User: The target is an XRE family transcriptional regulator from Eubacteriales: MNVEYTSNYPSFENRDYYVDLGEHIAFYRKRANITQAQLASRVHITRSYLSRIENSNTSQSFSLELLFNISRELKVPPRYFFEPFPTPAGMED
The starting design is a 77-residue minibinder: MKKSKYNRIIIGYKEGKEIQPYLVNLKKLSKKKKKKIIKWLKDLKKKGKAHFYDATNKPTGKKEMTIDEIIKVLKEN

Modelled complex:
Amino acid sequence: MNVEYTSNYPSFENRDYYVDLGEHIAFYRKRANITQAQLASRVHITRSYLSRIENSNTSQSFSLELLFNISRELKVPPRYFFEPFPTPAGMED
Amino acid sequence: MKKSKYNRIIIGYKEGKEIQPYLVNLKKLSKKKKKKIIKWLKDLKKKGKAHFYDATNKPTGKKEMTIDEIIKVLKEN
Repeated sequence: MNVEYTSNYPSFENRDYYVDLGEHIAFYRKRANITQAQLASRVHITRSYLSRIENSNTSQSFSLELLFNISRELKVPPRYFFEPFPTPAGMED
Repeated sequence: MKKSKYNRIIIGYKEGKEIQPYLVNLKKLSKKKKKKIIKWLKDLKKKGKAHFYDATNKPTGKKEMTIDEIIKVLKEN
């Protein structure tokens, strides 16, 4: 399946959702102490494509199948990629 | 110095076994909140609980910034 290589920009209405997903992917990947190249290899995409997914300035769409593969590889349940990052105790507004 | 090099930063800090995220939106940051975050970062540094810091508007998600570098970014905004 070539879904991860059909790089289309997300519609204007969905760009922020993909930016948020990319930021979560970047955070959980760094927490796992692996590089973009390592994750990309393990989920069978190019490092360049993963870099676009993680980059807040490029808003790259990608398949749910890829998200599930990333979730499994990083050992992070899929729901966490959609959860807002929490605020530390004492730092609430 | 340019004011808006970074839009958001993610601070990874250690709490228990896991590294926790704190997302800071630099474009919506009040002076009061900025001072509170800087104090919090200094406490984390003293306690050895900081793990990594990152600015999410970078193209590649480069290696970690130091606590002092993050404080500098906060003071410049």
Where do they meet?

Advisor: The binder's strands lie against a target helix carrying E23, F27, K30 and R31, and reach the target loop around N57. The target's tail, from F85 to D93, runs across the binder's first two strands and first helix. All structures and outcomes here are computed, and none has been confirmed by experiment.

User: What does Y22L/I37Y/F52R/T56S do to the binder?

Advisor: Binder Y22 rests on target P88 and M91, I37 on target M91 and F52 on target F27, while T56 hydrogen-bonds to target E23. The variant is expected to hurt badly, so the start remains the reference, the best design so far. The model cannot place it reliably. Losing two aromatic contacts may be responsible, though no change is isolated.

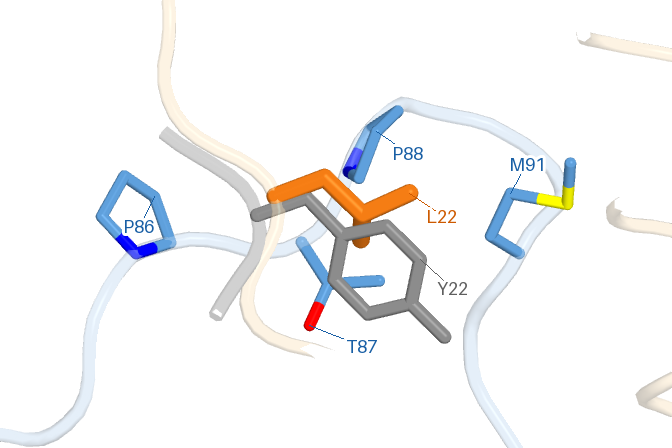
Binder Y22L, with the old side chain gray, the new one orange, and target P86, T87, P88 and M91 blue. These views use one predicted model apiece and draw its polar contacts as dashes; a bond that most other predictions lack is treated as absent in the text.

User: What about P21I/T56S/T60S?

Advisor: Binder P21 nestles among target F27, F85 and P86, T56 bonds to target E23, and T60 grazes target Q36. By the model, this variant is far less likely to bind and is dropped. No dependable arrangement emerges, perhaps because isoleucine fits poorly where the compact proline bridges the target's helix and tail.

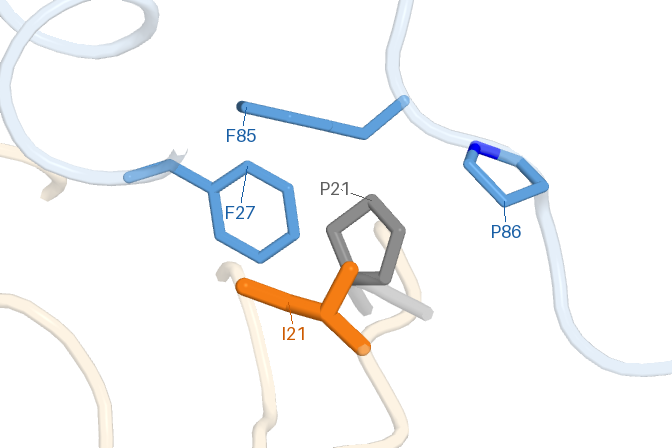
Binder P21I beside target F27, F85 and P86.

User: And G12M/Q20I?

Advisor: Both binder strand residues only brush target F27. Predicted binding is about the same, and the reference stays. M12 now leans on target F27 and R31, and I20 skims target P86, but binder E18 loses its salt bridge to target R31. The gain and loss may cancel.

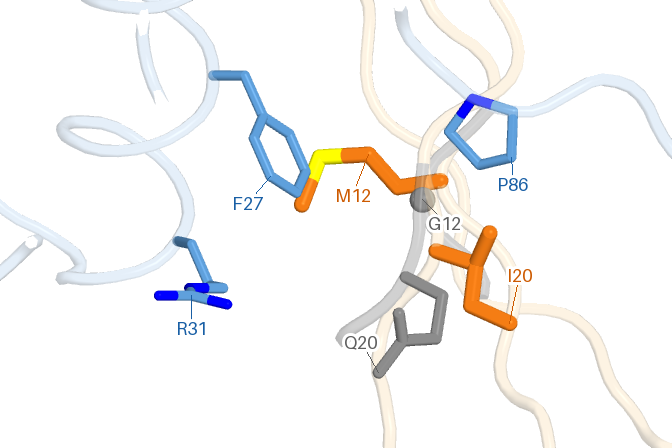
Binder G12M/Q20I with target F27, R31 and P86.

User: How does K36L/K58R/P59D fare?

Advisor: Binder K36, in the first helix, lies against target M91 and hydrogen-bonds to the backbone of target G90. In a binder loop, K58 grazes target N55 and the P59 backbone bonds to target S51. The variant is expected to make little difference and is not kept. Both hydrogen bonds go, but L36 still covers target M91 and binder F52 gains contact with target R31, suggesting those bonds are replaceable.

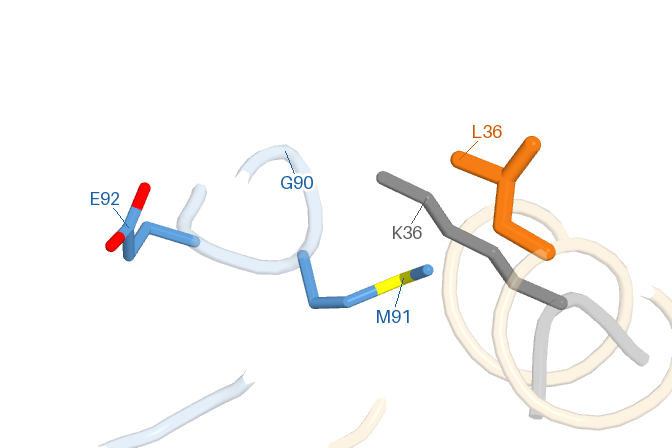
Binder K36L near target G90, M91 and E92.

User: What happens with D54L/K58E?

Advisor: Binder D54, on the third strand, forms a salt bridge with target K30, and K58 lightly touches target N55. The pair is expected to enhance affinity and becomes the reference. L54 settles on target A26, while E58 remains peripheral. Binder T56 gains a backbone hydrogen bond with target S56, although binder R8 loses its bridge to target D20. Covering alanine's methyl group with leucine plausibly outweighs an exposed charge pair, but K58E may contribute too.

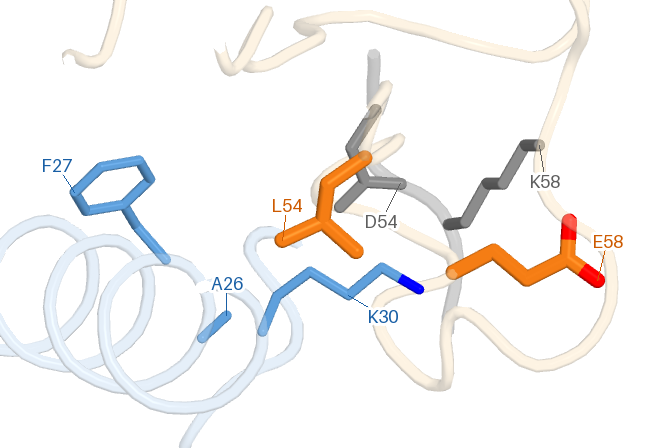
Binder D54L/K58E with target A26, F27 and K30.

User: What about E15D/P59L?

Advisor: Both sit in binder loops, E15 without a lasting partner and P59 skimming target Q36, S51 and N55. These changes are expected to hurt and are discarded. L59 just reaches target N57, and packing is lost between binder I10 and target F85, binder L54 and target A26, and binder T56 and target E23. The strands may have shifted.

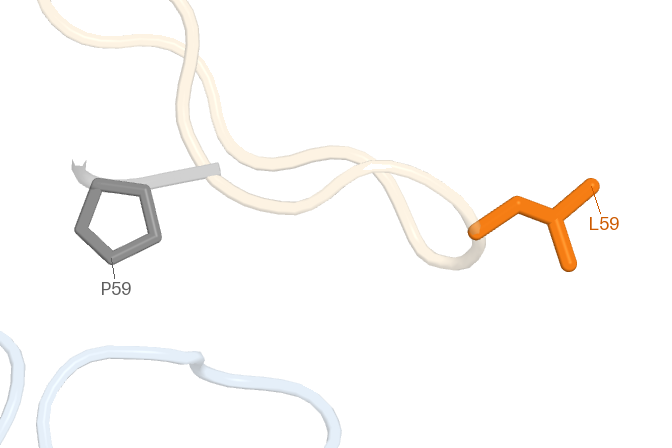
Binder P59L, with the old binder laid onto the new pose and no target residue close enough to draw.

User: And R8H/L23H/L54Y?

Advisor: Binder R8 pairs with the charge of target E23, L23 sits on target F85, and L54 on target A26. A large drop in affinity is predicted, so the reference holds. The model finds no convincing complex. Histidine, usually neutral yet polar, probably replaces neither arginine's charge nor leucine's greasy surface, and tyrosine may crowd the target helix.

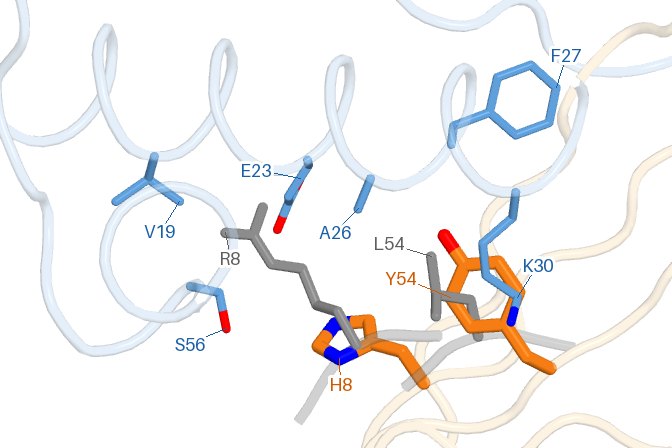
Binder R8H/L54Y with target residues including E23, A26, F27 and K30.

User: What does I10K/W40I do?

Advisor: Binder I10, on the first strand, contacts target E23, F27 and F85, while W40, in the first helix, covers target P88 and M91. The model makes binding much less likely, and neither change is kept. Its placement is uncertain, but lysine would probably bury a charge beside two phenylalanines, and isoleucine offers the tail less surface than tryptophan.

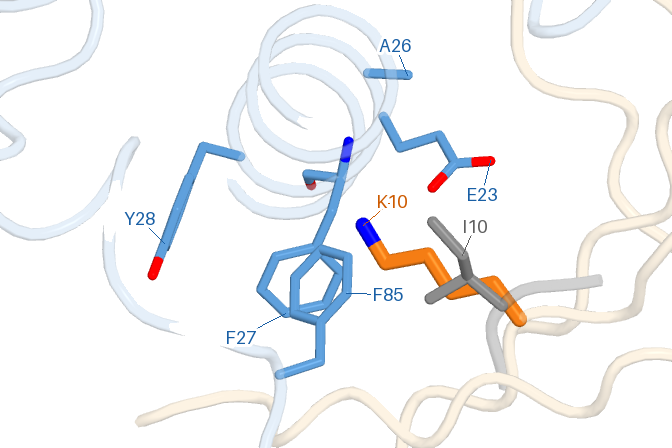
Binder I10K, laid onto the earlier design's pose, amid target residues including E23, F27 and F85.

User: How about I10H/K33H/T56H?

Advisor: Binder I10 occupies that same patch. K33 bonds to the backbone of target M91 and pairs with target D93, and T56 touches target E23 and bonds to target S56. This set is expected to reduce affinity sharply, leaving the reference in place. No trustworthy pose results. A polar residue at binder position 10 is again a suspect, though never changed alone.

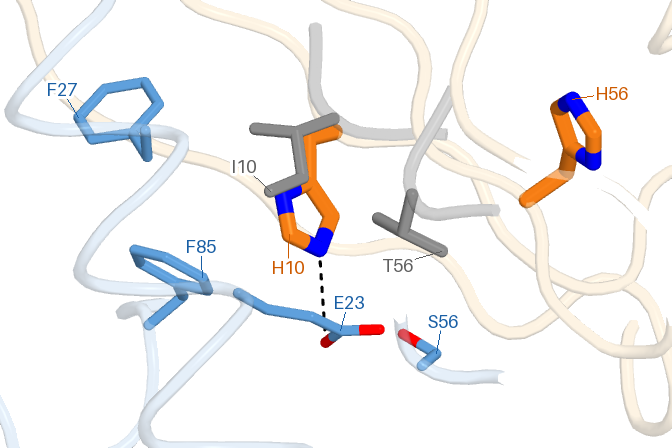
Binder I10H/T56H with target E23, F27, S56 and F85.

User: What comes of N57S/P59K/K62M?

Advisor: Binder N57 brushes target N55, S56 and N57, P59 skims target Q36, S51 and N55, and K62, on the fourth strand, has no stable contact. The variant is expected to help and takes over as the reference. M62 lies against target E23 and A26, whereas S57 and K59 merely graze target N57. Binder R8 regains target D20, though I10 slips off target F27 and T56 loses its backbone pairing with target S56. Methionine probably extends the nonpolar cover over the helix, but the three changes share the credit.

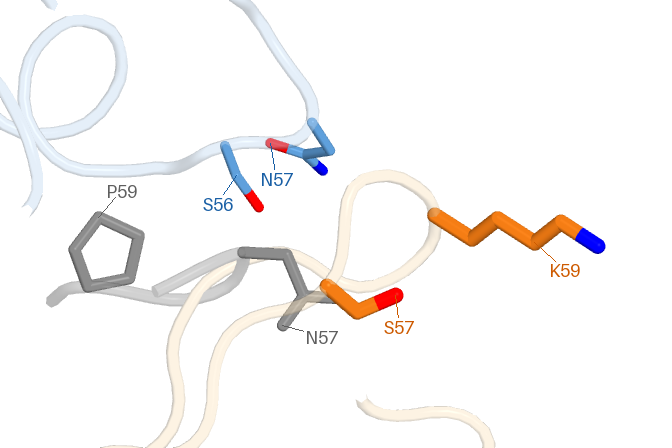
Binder N57S/P59K near target S56 and N57, with the old binder laid onto the new pose.

User: And Q20E/I67V?

Advisor: Binder Q20 is at the edge of target F27, and I67, in the second helix, has no regular target partner. Binding is less likely by the model, so the reference stands. Neither new residue adds a contact, but the tail rearranges. Binder L23 bonds to the backbone of target P86 and V24 meets target P88, while binder Y13, P21 and Y22 lose target P88, P86 and M91, respectively. That trade may be unfavorable.

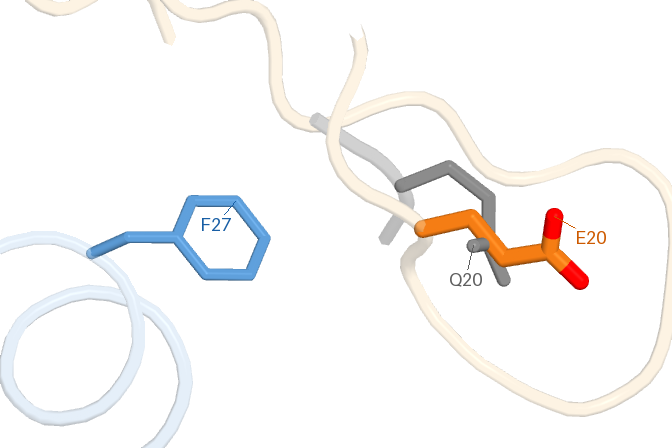
Binder Q20E beside target F27.

User: What about Q20E/K47E?

Advisor: Binder Q20 again starts by grazing target F27, and K47, in the first helix, makes no lasting contact. This pair is expected to reduce affinity and is set aside. E47 finds no partner, and the tail shifts much as before. The shared Q20E may drive that shift, though its own contact hardly alters.

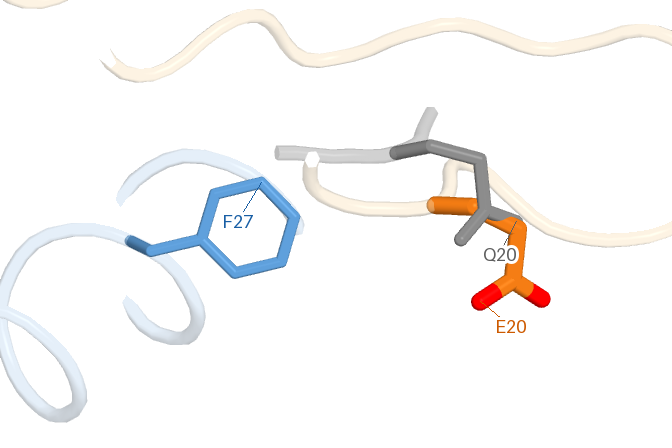
Binder Q20E with target F27.

User: How does Q20E/D43E/T60I/I67V fare?

Advisor: Binder Q20 brushes target F27 and T60, on the fourth strand, brushes target N57, while the helical D43 and I67 have no steady partners. Together the changes are expected to enhance affinity, and all four enter the reference. The I60 backbone hydrogen-bonds to target N57, binder I10 recovers target F27, and binder Y22 and L23 engage target P86. Binder Y13, I19 and P21 give up some packing. Since Q20E/I67V alone is predicted to hurt, the benefit appears to need T60I, D43E or both. Isoleucine may steady the strand for its new bond.

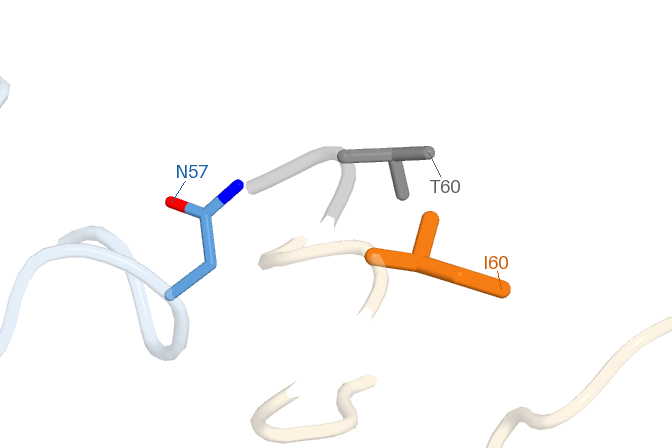
Binder T60I next to target N57.

User: What does H51M/K72E do?

Advisor: Neither binder H51, on the third strand, nor K72, in the second helix, consistently touches the target. The variant is expected to hurt and is not adopted. The new residues also stay clear, yet binder I60 loses its bond to target N57. The contacts do not explain how.

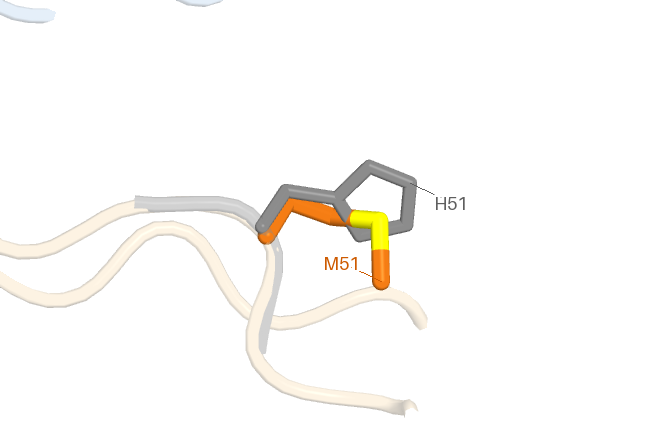
Binder H51M, with no target residue near enough to draw.

User: And G12Y/I19L/F52E/K59Q?

Advisor: Binder I19 holds target R31 through packing and a backbone bond, and F52 spans target F27, K30 and R31. G12 and K59 graze target F27 and N57, respectively. By the model, binding becomes far less likely, so the reference is unchanged. The complex is too uncertain to read. Both variants that put a charge at binder position 52 fare badly, hinting that the ring matters, although each carries other changes.

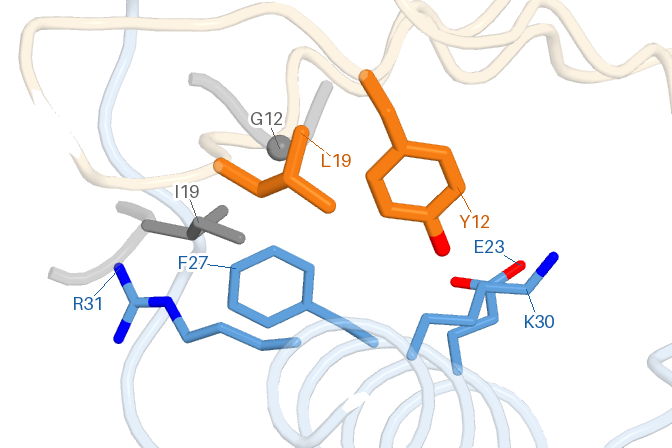
Binder G12Y/I19L with target E23, F27, K30 and R31.

User: What about E18D/K59R/E64Q?

Advisor: Binder E64, on the fourth strand, forms a salt bridge with target K30, while E18 and K59 skim target R31 and N57, respectively. The changes are expected to reduce affinity greatly and are dropped. Q64 keeps only a hydrogen bond to target K30, and D18 and R59 remain marginal. Binder L54 leaves target A26, and L23 loses its backbone bond to target T87. The charge pair may help anchor the sheet, but its role is not isolated.

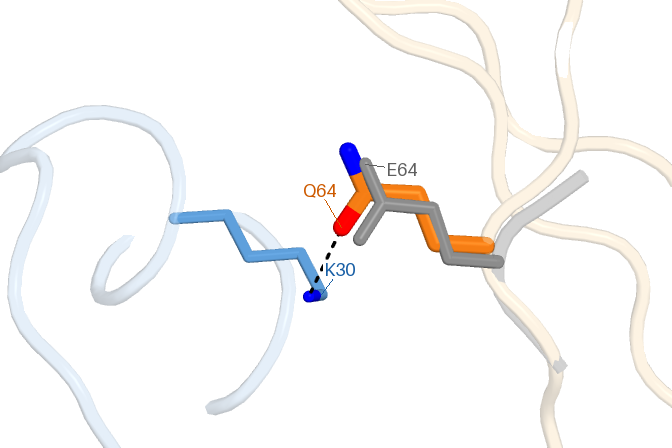
Binder E64Q facing target K30.

User: Which design is best overall, and what does this target want?

Advisor: The best predicted design is: MKKSKYNRIIIGYKEGKEIEPYLVNLKKLSKKKKKKIIKWLKELKKKGKAHFYLATSEKIGMKEMTVDEIIKVLKEN

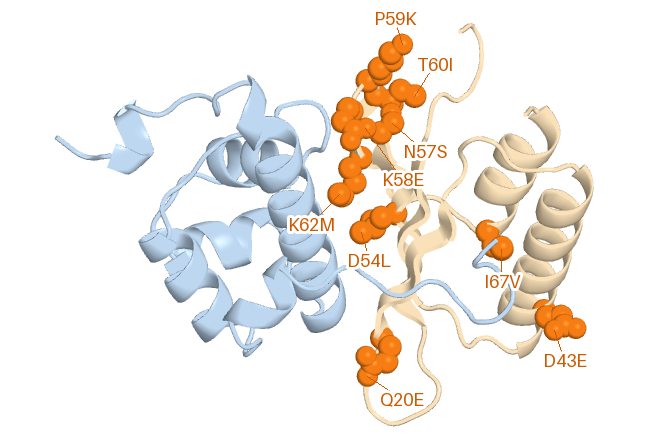
The whole final complex, with the target pale blue, the binder pale orange and side chains that differ from the start as orange spheres.

It carries Q20E/D43E/D54L/N57S/K58E/P59K/T60I/K62M/I67V and, by the model, is far more likely to bind than the start.

The predictions favor a nonpolar center, with binder I10, P21, L23 and F52 over the patch formed by target F27 and F85. They favor aromatic and aliphatic side chains at binder Y22, V24, I37 and W40 to cradle target P86, P88 and M91, and leucine and methionine at binder positions 54 and 62 to cover target A26. Around the rim they favor complementary charges, binder R8 for target E23 and binder E64 for target K30, along with backbone bonds from binder L23 to the target's tail and from binder I60 to target N57.

They disfavor variants that put charged or polar residues into the center, shrink the rings against the tail, or neutralize those rim charges. Because every variant combines changes, these preferences for single positions remain inferences.